Scientist: What does the starting design look like on its target, a bacterial peptidase A2 domain-containing protein?

The target sequence is: MNLYIDKKNHPHIKLTVFLSSKPLIVDCYVDTGFSGGISLPADLHSHFKQDAYTIQDFEIGDGSTFSSDVYKIKVQYGQTSKYLTLIFTPSPDILVGIEFLTGFKFTLDLKNFKIQLE

The starting antibody Fv is: VH: EVQLVESGGGLVQPGGSLKLSCAASGFTFSDSAMNWVRQAPGKGLEWVARIYFAAFAYGTYYADSVKDRFTISRDDSKNTAYLQMNNLKTEDTAVYYCARLVMRRGFKYDYWGQGTLVTVSS VL: QTVVTQEPSLTVSPGGTVTLTCGSSTGAVTTRNEANWVQQKPGQAPRGLIGSTSTRLSGTPARFSGSLLGGKAALTLSGVQPEDEAEYYCLLTEINGAVFGGGTKLTVL

This is the structural model for those sequences.
Amino acid sequence: MNLYIDKKNHPHIKLTVFLSSKPLIVDCYVDTGFSGGISLPADLHSHFKQDAYTIQDFEIGDGSTFSSDVYKIKVQYGQTSKYLTLIFTPSPDILVGIEFLTGFKFTLDLKNFKIQLE
Amino acid sequence: EVQLVESGGGLVQPGGSLKLSCAASGFTFSDSAMNWVRQAPGKGLEWVARIYFAAFAYGTYYADSVKDRFTISRDDSKNTAYLQMNNLKTEDTAVYYCARLVMRRGFKYDYWGQGTLVTVSS
Amino acid sequence: QTVVTQEPSLTVSPGGTVTLTCGSSTGAVTTRNEANWVQQKPGQAPRGLIGSTSTRLSGTPARFSGSLLGGKAALTLSGVQPEDEAEYYCLLTEINGAVFGGGTKLTVL
């Protein structure tokens, strides 16, 4: 299932990312407090061969901000492809943020434990 | 102490099936990618398959020589990786090793099992 | 299909220095290939020596070092011991697979 709620009630989306021309499936925590596109663990940085095109400040769900080099990455969800901003962080977690969700209707129903992306 | 123990090897006829297990201990299995690597008699090592962990959606990847015949899987509650081998051919005869891949601070194949022998023969 | 090329065999005297190389058919080997070096002695299971190009794995003697050299991964043994006689495999890692070289048989004479 490419879209689910985990045992701790966190929403997840499974995406294909293209670090180069080669696809990698990732399980992303959906974080509406993350203003960017996608974050990947820094451990993957060596497999990504593009120069940063800018530096941006990002806000995460607790209201804190940080600065990071920003890249562009192709992602695929079902039949839809998008180019997202990408940052690398020291966290092992993989996040998708508001940039990814923009253009979809995202529904998280924690009363009935339903999640939809249209 | 990190340990990886393969089992399930044996003699099987061409076209048959066999399931290998790799029982892991001494580390947090759920944070590691697992690989199968084989070695035909008198030959070199050949990478066979990889399974990632939860952050990578348990994604699986295969060498072309085994794609669509072999299936790698894992059960994190049992600290075990598996290799289901179907439609076996004589060229699949090899010792099969499992290897741990850790990705933190670089990709490292740091621990290997002792291997289990699969013989595919009429 | 990527082909990873190693010297088929090398000979070194005890106490000597030898460098094994690992090239890729797809181009220069870089840190992105995350080269690993694996030792295998006759009748034994493989043993990881070096990961991520240059990182010594647990139990790897200090005489083993990994590097990049002239667009290839390199394994250098300084002060070779008789017990280093083994086959050495280079493993180039990709995010969706991996490819072994053919192995280098190191003879210590």

Colleague: All structures and outcomes here are computed predictions, not measurements. H: and L: mark the antibody's heavy and light chains, each numbered sequentially, and residues without a prefix are the target's.

In CDR-H2, H:Phe56 lies against Leu24, Val26, Leu44 and Ile94, H:Tyr52 touches Leu24, and H:Ala57 meets Lys14. H:Ala55 pairs backbone to backbone with Asp27, while the framework's H:Tyr61 hydrogen-bonds to the backbone of Ile25. CDR-H3 meets a helical stretch, where H:Arg105 makes a backbone hydrogen bond to Asp43 and H:Phe107 rests on Leu44 and His47.

From the light chain, L:Arg32 touches Ser46, and L:Glu34 hydrogen-bonds to Ser46 and His47. L:Ile95 sits among Leu19, Leu24 and His47, with L:Asn96 against Lys22.

Scientist: What's the likely effect of valine in place of H:Phe56?

Colleague: Likely a large loss in binding. The phenylalanine ring spans a hydrophobic patch formed by Leu24, Val26, Leu44 and Ile94. With valine, the candidate cannot be placed reliably on the target, so its contacts are unknown. Presumably the short, branched side chain covers too little of the patch. The starting design remains the parent.

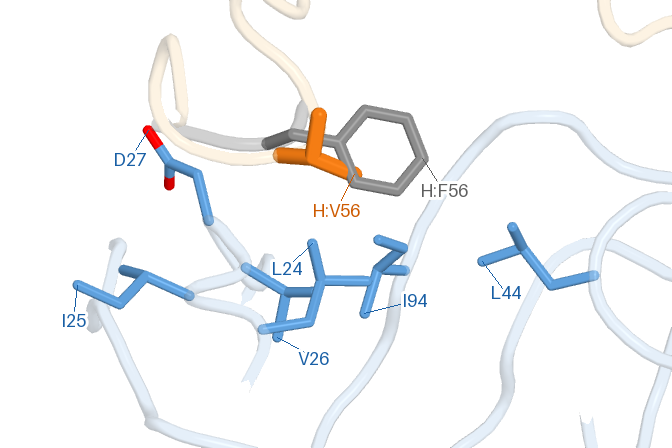
Valine in place of H:Phe56 near Leu24, Val26, Leu44 and Ile94, with the old side chain gray, the new one orange and the target's residues blue. The close-ups each come from a single predicted structure, whose polar contacts are dashed; the discussion ignores those that don't recur across predictions.

Scientist: How would you classify the predicted effect of serine in place of L:Arg32 on affinity: enhancing, neutral or detrimental?

Colleague: Enhancing. Where arginine leans on Ser46, serine makes a backbone hydrogen bond to His47. Removing a long, positive side chain near Lys49 may let CDR-L1 settle more comfortably. This candidate becomes the parent.

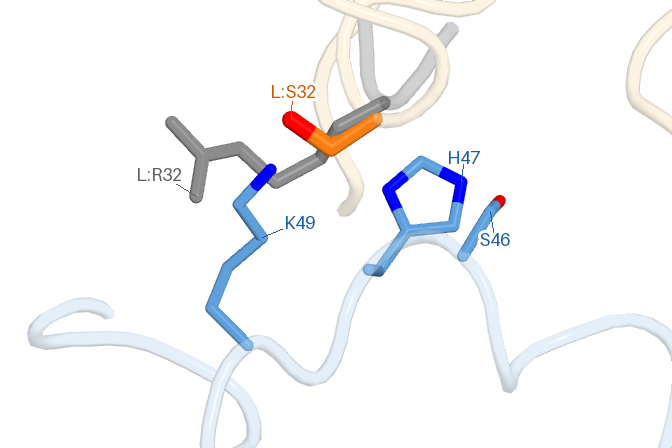
Serine in place of L:Arg32, beside Ser46, His47 and Lys49.

Scientist: Is binding predicted to be tighter or looser with aspartate in place of L:Asn96?

Colleague: Neither, really. Aspartate keeps this CDR-L3 position against Lys22 and adds a salt bridge to it. Elsewhere, L:Ser32 gains a hydrogen bond to Lys49 and H:Phe56 loses touch with Ile94. The charge pair may only repay the cost of shedding water. The parent keeps its asparagine.

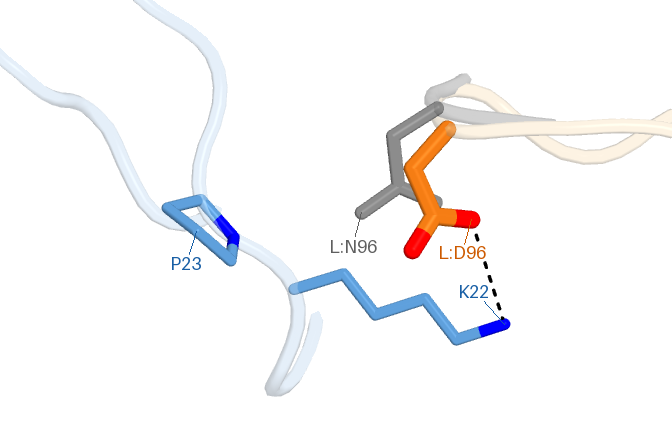
Aspartate in place of L:Asn96, beside Lys22 and Pro23.

Scientist: Is the candidate with glycine in place of L:Ser32 expected to bind worse than the parent?

Colleague: No, it comes out equivalent. The hydrogen bond to His47 goes, and glycine only grazes Ser46, His47 and Lys49. That suggests serine's advantage lies more in removing arginine than in forming that bond. Serine stays.

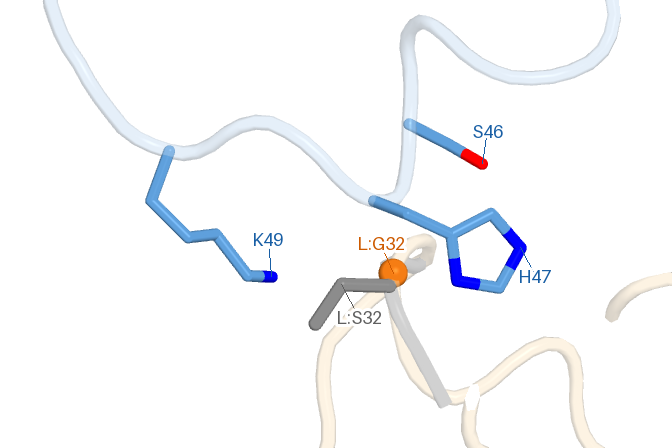
Glycine in place of L:Ser32, with Ser46, His47 and Lys49.

Scientist: What's the likely effect of lysine in place of H:Ala54?

Colleague: Likely a gain in binding. Alanine hardly reaches Asp27, whereas lysine extends from CDR-H2 to form a salt bridge with it and a hydrogen bond with Tyr4. L:Ser32 also picks up a hydrogen bond to Lys49, and H:Phe56 loses its Ile94 contact. The longer side chain probably helps by engaging strands that alanine leaves largely untouched. This is the new parent.

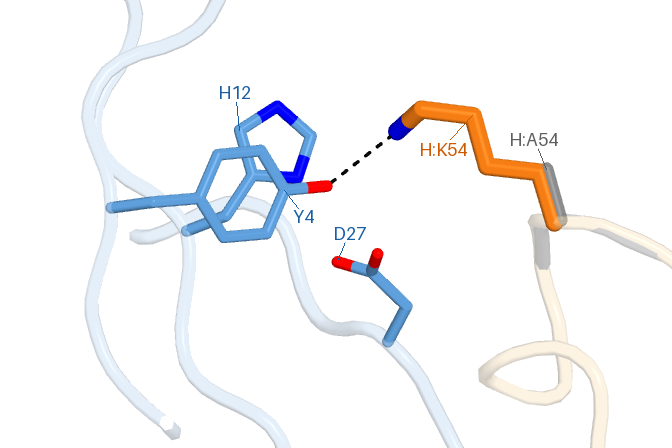
Lysine in place of H:Ala54, near Tyr4, His12 and Asp27.

Scientist: Is glutamate in place of L:Asn96 enhancing, neutral or detrimental for computed affinity?

Colleague: Detrimental. Glutamate keeps the contact with Lys22 and forms a salt bridge, but L:Glu94 loses its own bridge to that lysine, and H:Tyr52 comes away from Leu24. Since aspartate is tolerated, the trouble may be glutamate's extra length, which could let it displace a neighbor. The mutation is dropped.

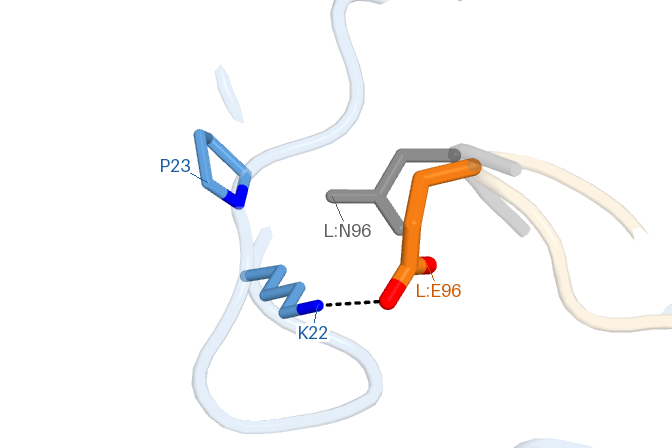
Glutamate in place of L:Asn96, with Lys22 and Pro23.

Scientist: Tighter or looser predicted binding with serine in place of H:Tyr52?

Colleague: Looser. The tyrosine ring lies against Leu24, while serine keeps no consistent contact with the target. A small polar group probably cannot cover that leucine or support the surrounding loop as well. The parent is unchanged.

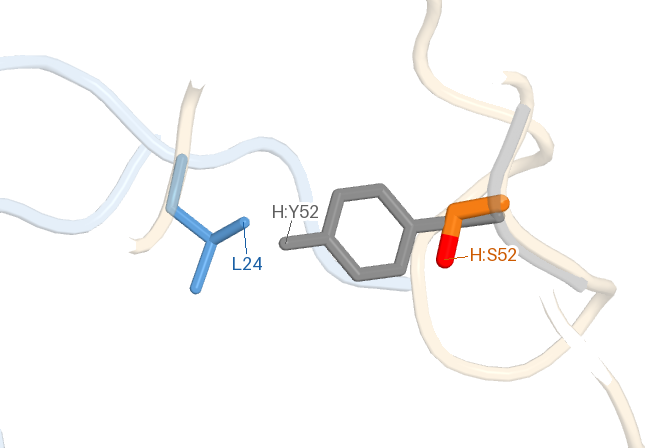
Serine in place of H:Tyr52, next to Leu24.

Scientist: Is the candidate with asparagine in place of H:Met103 predicted to bind worse than the parent?

Colleague: Yes, far worse. Methionine only brushes Asp43 and Leu44, and asparagine only Asp43, so the contacts don't explain so large a drop. Methionine might help hold CDR-H3 in shape, though that is conjecture. It stays in the parent.

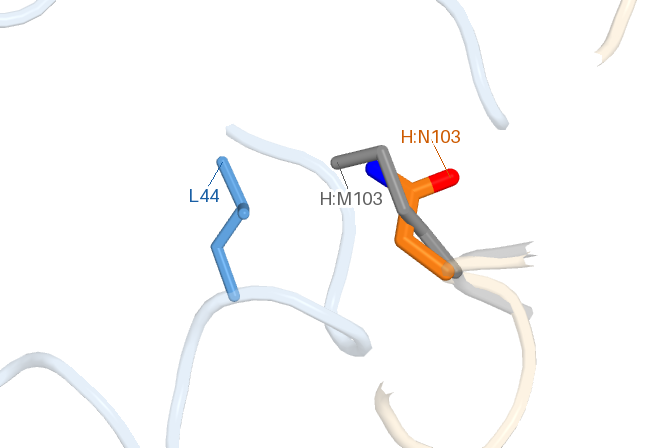
Asparagine in place of H:Met103, near Leu44.

Scientist: What's the likely effect of tryptophan in place of H:Ala55?

Colleague: Likely a large loss in binding. The backbone hydrogen bond with Asp27 survives, and the indole adds contacts with Tyr29, Pro92, Asp93 and Ile94, so contacts alone don't account for it. Perhaps accommodating the bulky ring strains the fit of CDR-H2. Alanine is retained.

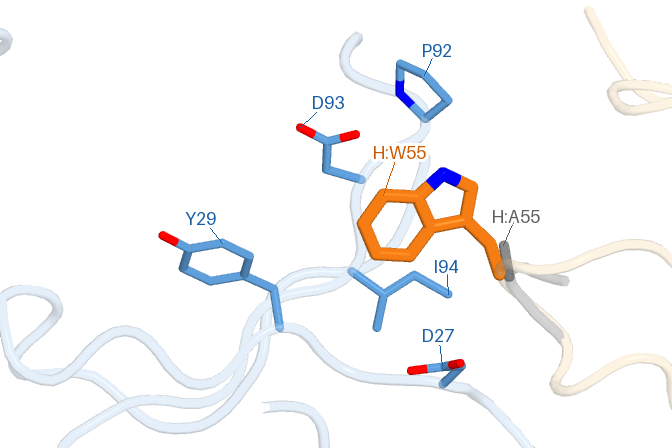
Tryptophan in place of H:Ala55, with Asp27, Tyr29, Pro92, Asp93 and Ile94.

Scientist: How does tyrosine in place of L:Ile95 rate for modelled affinity: enhancing, neutral or detrimental?

Colleague: Enhancing. Tyrosine keeps isoleucine's contacts with Leu19, Leu24 and His47 and extends to Ser20 and Lys22. It hydrogen-bonds to the backbones of both and to the Ser20 side chain, although H:Tyr52 loses contact with Leu24. A ring tipped with a hydroxyl seems well suited to a hydrophobic surface edged by a polar loop. This candidate becomes the parent.

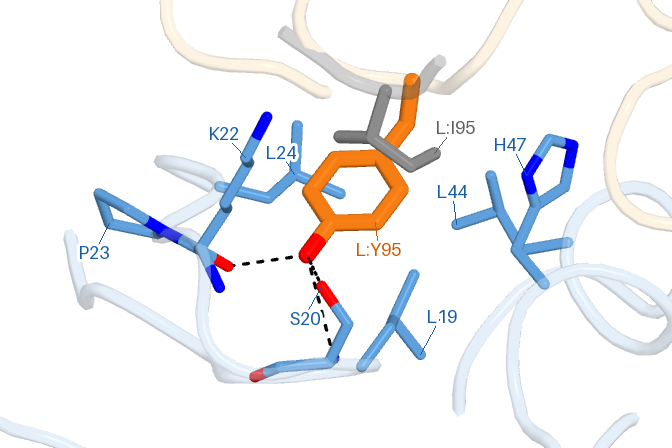
Tyrosine in place of L:Ile95, among Leu19, Ser20, Lys22, Leu24 and His47.

Scientist: Should we expect tighter or looser binding with arginine in place of L:Ser32?

Colleague: Looser. Serine's hydrogen bonds to His47 and Lys49 give way to an arginine lying against both, with its positive charge close to the lysine's. Repulsion is a plausible cause, and fits with both serine and glycine faring better here. The parent keeps serine.

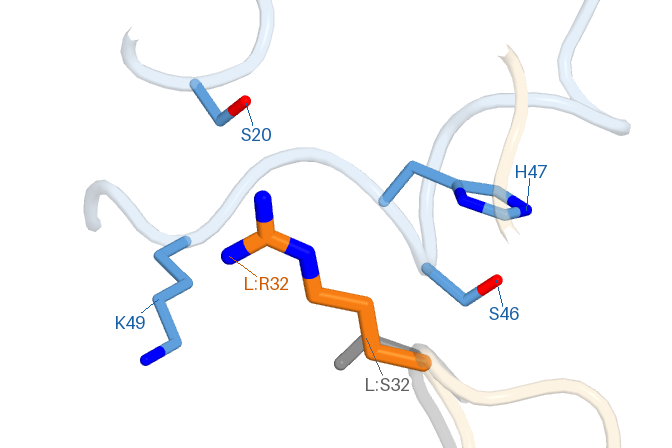
Arginine in place of L:Ser32, near Ser20, Ser46, His47 and Lys49.

Scientist: Does asparagine in place of L:Tyr95 make predicted binding worse than the parent's?

Colleague: Yes, much worse. Tyrosine stretches from the loop around Ser20 to Leu24 and His47, whereas the asparagine candidate has no trustworthy bound arrangement. Asparagine can form hydrogen bonds, but presumably misses the nonpolar bulk that isoleucine and tyrosine share. Tyrosine stays.

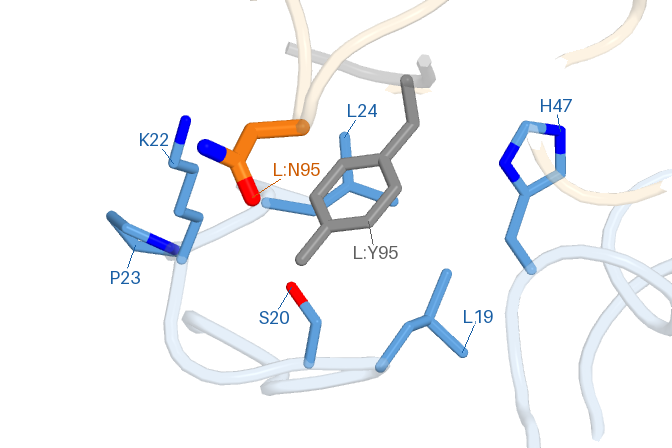
Asparagine in place of L:Tyr95, laid onto the parent's pose beside Leu19, Ser20, Lys22, Leu24 and His47.

Scientist: What's the likely effect of histidine in place of H:Ala57?

Colleague: Likely a large loss in binding. In the parent, alanine tucks against Lys14 and Ile25. With histidine, the antibody's placement becomes uncertain, possibly because a ring has no room so close to the target's strands. The mutation is not kept.

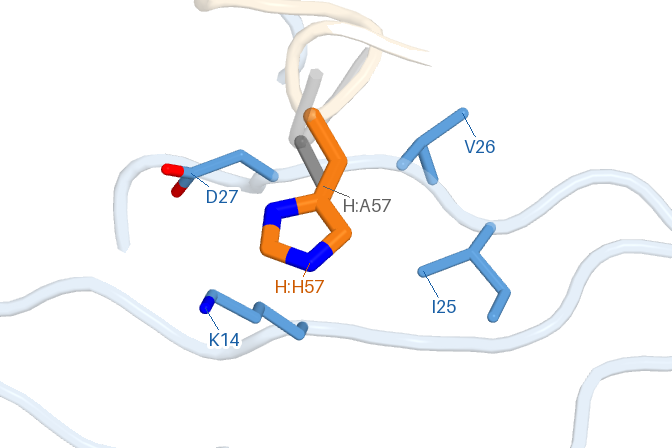
Histidine in place of H:Ala57, with Lys14, Ile25, Val26 and Asp27.

Scientist: Would you class phenylalanine in place of H:Lys54 as enhancing, neutral or detrimental for predicted affinity?

Colleague: Neutral. Lysine's salt bridge to Asp27 and hydrogen bond to Tyr4 are exchanged for ring contacts with His12 and Asp27, and H:Ala57 loses touch with Ile25. Reaching this surface apparently matters more than carrying a positive charge. Lysine remains.

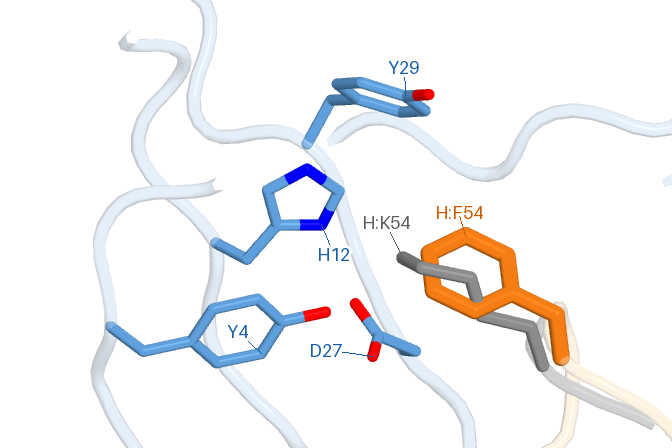
Phenylalanine in place of H:Lys54, near Tyr4, His12, Asp27 and Tyr29.

Scientist: Which design ranks best overall?

Colleague: The one with serine in place of L:Arg32, lysine in place of H:Ala54 and tyrosine in place of L:Ile95. Its predicted binding is far better than the starting design's, and its interface is modelled with confidence.

Its sequence is: VH: EVQLVESGGGLVQPGGSLKLSCAASGFTFSDSAMNWVRQAPGKGLEWVARIYFKAFAYGTYYADSVKDRFTISRDDSKNTAYLQMNNLKTEDTAVYYCARLVMRRGFKYDYWGQGTLVTVSS VL: QTVVTQEPSLTVSPGGTVTLTCGSSTGAVTTSNEANWVQQKPGQAPRGLIGSTSTRLSGTPARFSGSLLGGKAALTLSGVQPEDEAEYYCLLTEYNGAVFGGGTKLTVL

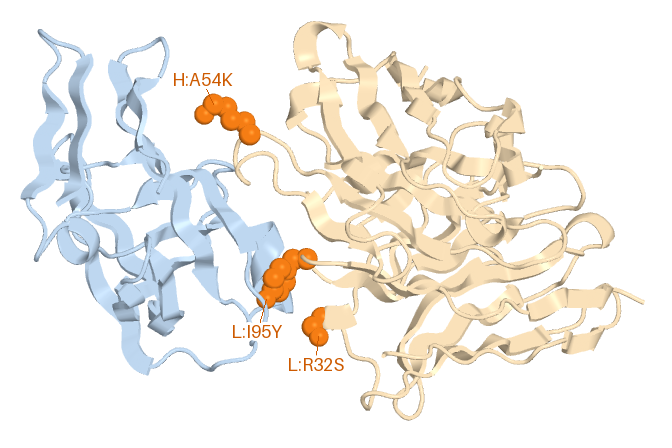
The whole final complex, with the target pale blue, the antibody pale orange and the side chains that differ from the start as orange spheres.

Scientist: So what does this target want from a binder?

Colleague: The predictions favor aromatic side chains on the hydrophobic surface around Leu24. H:Phe56 covers Leu24, Val26, Leu44 and, in the final model, Ile94, while L:Tyr95 combines nonpolar contact with hydrogen bonds to the loop around Ser20. They also favor a side chain with reach at H:54, either lysine or phenylalanine, and a small, uncharged residue at L:32 near Lys49. H:Tyr52 and H:Met103 look worth keeping despite having little direct contact in the final model. The contacts from H:Tyr61, H:Arg105, H:Phe107 and L:Glu34 persist, but no candidate tests them.

The predictions argue against bulky rings in place of H:Ala55 or H:Ala57, smaller side chains at H:56 or L:95, arginine at L:32 and glutamate at L:96. An added salt bridge or a wider contact surface does not by itself improve predicted binding.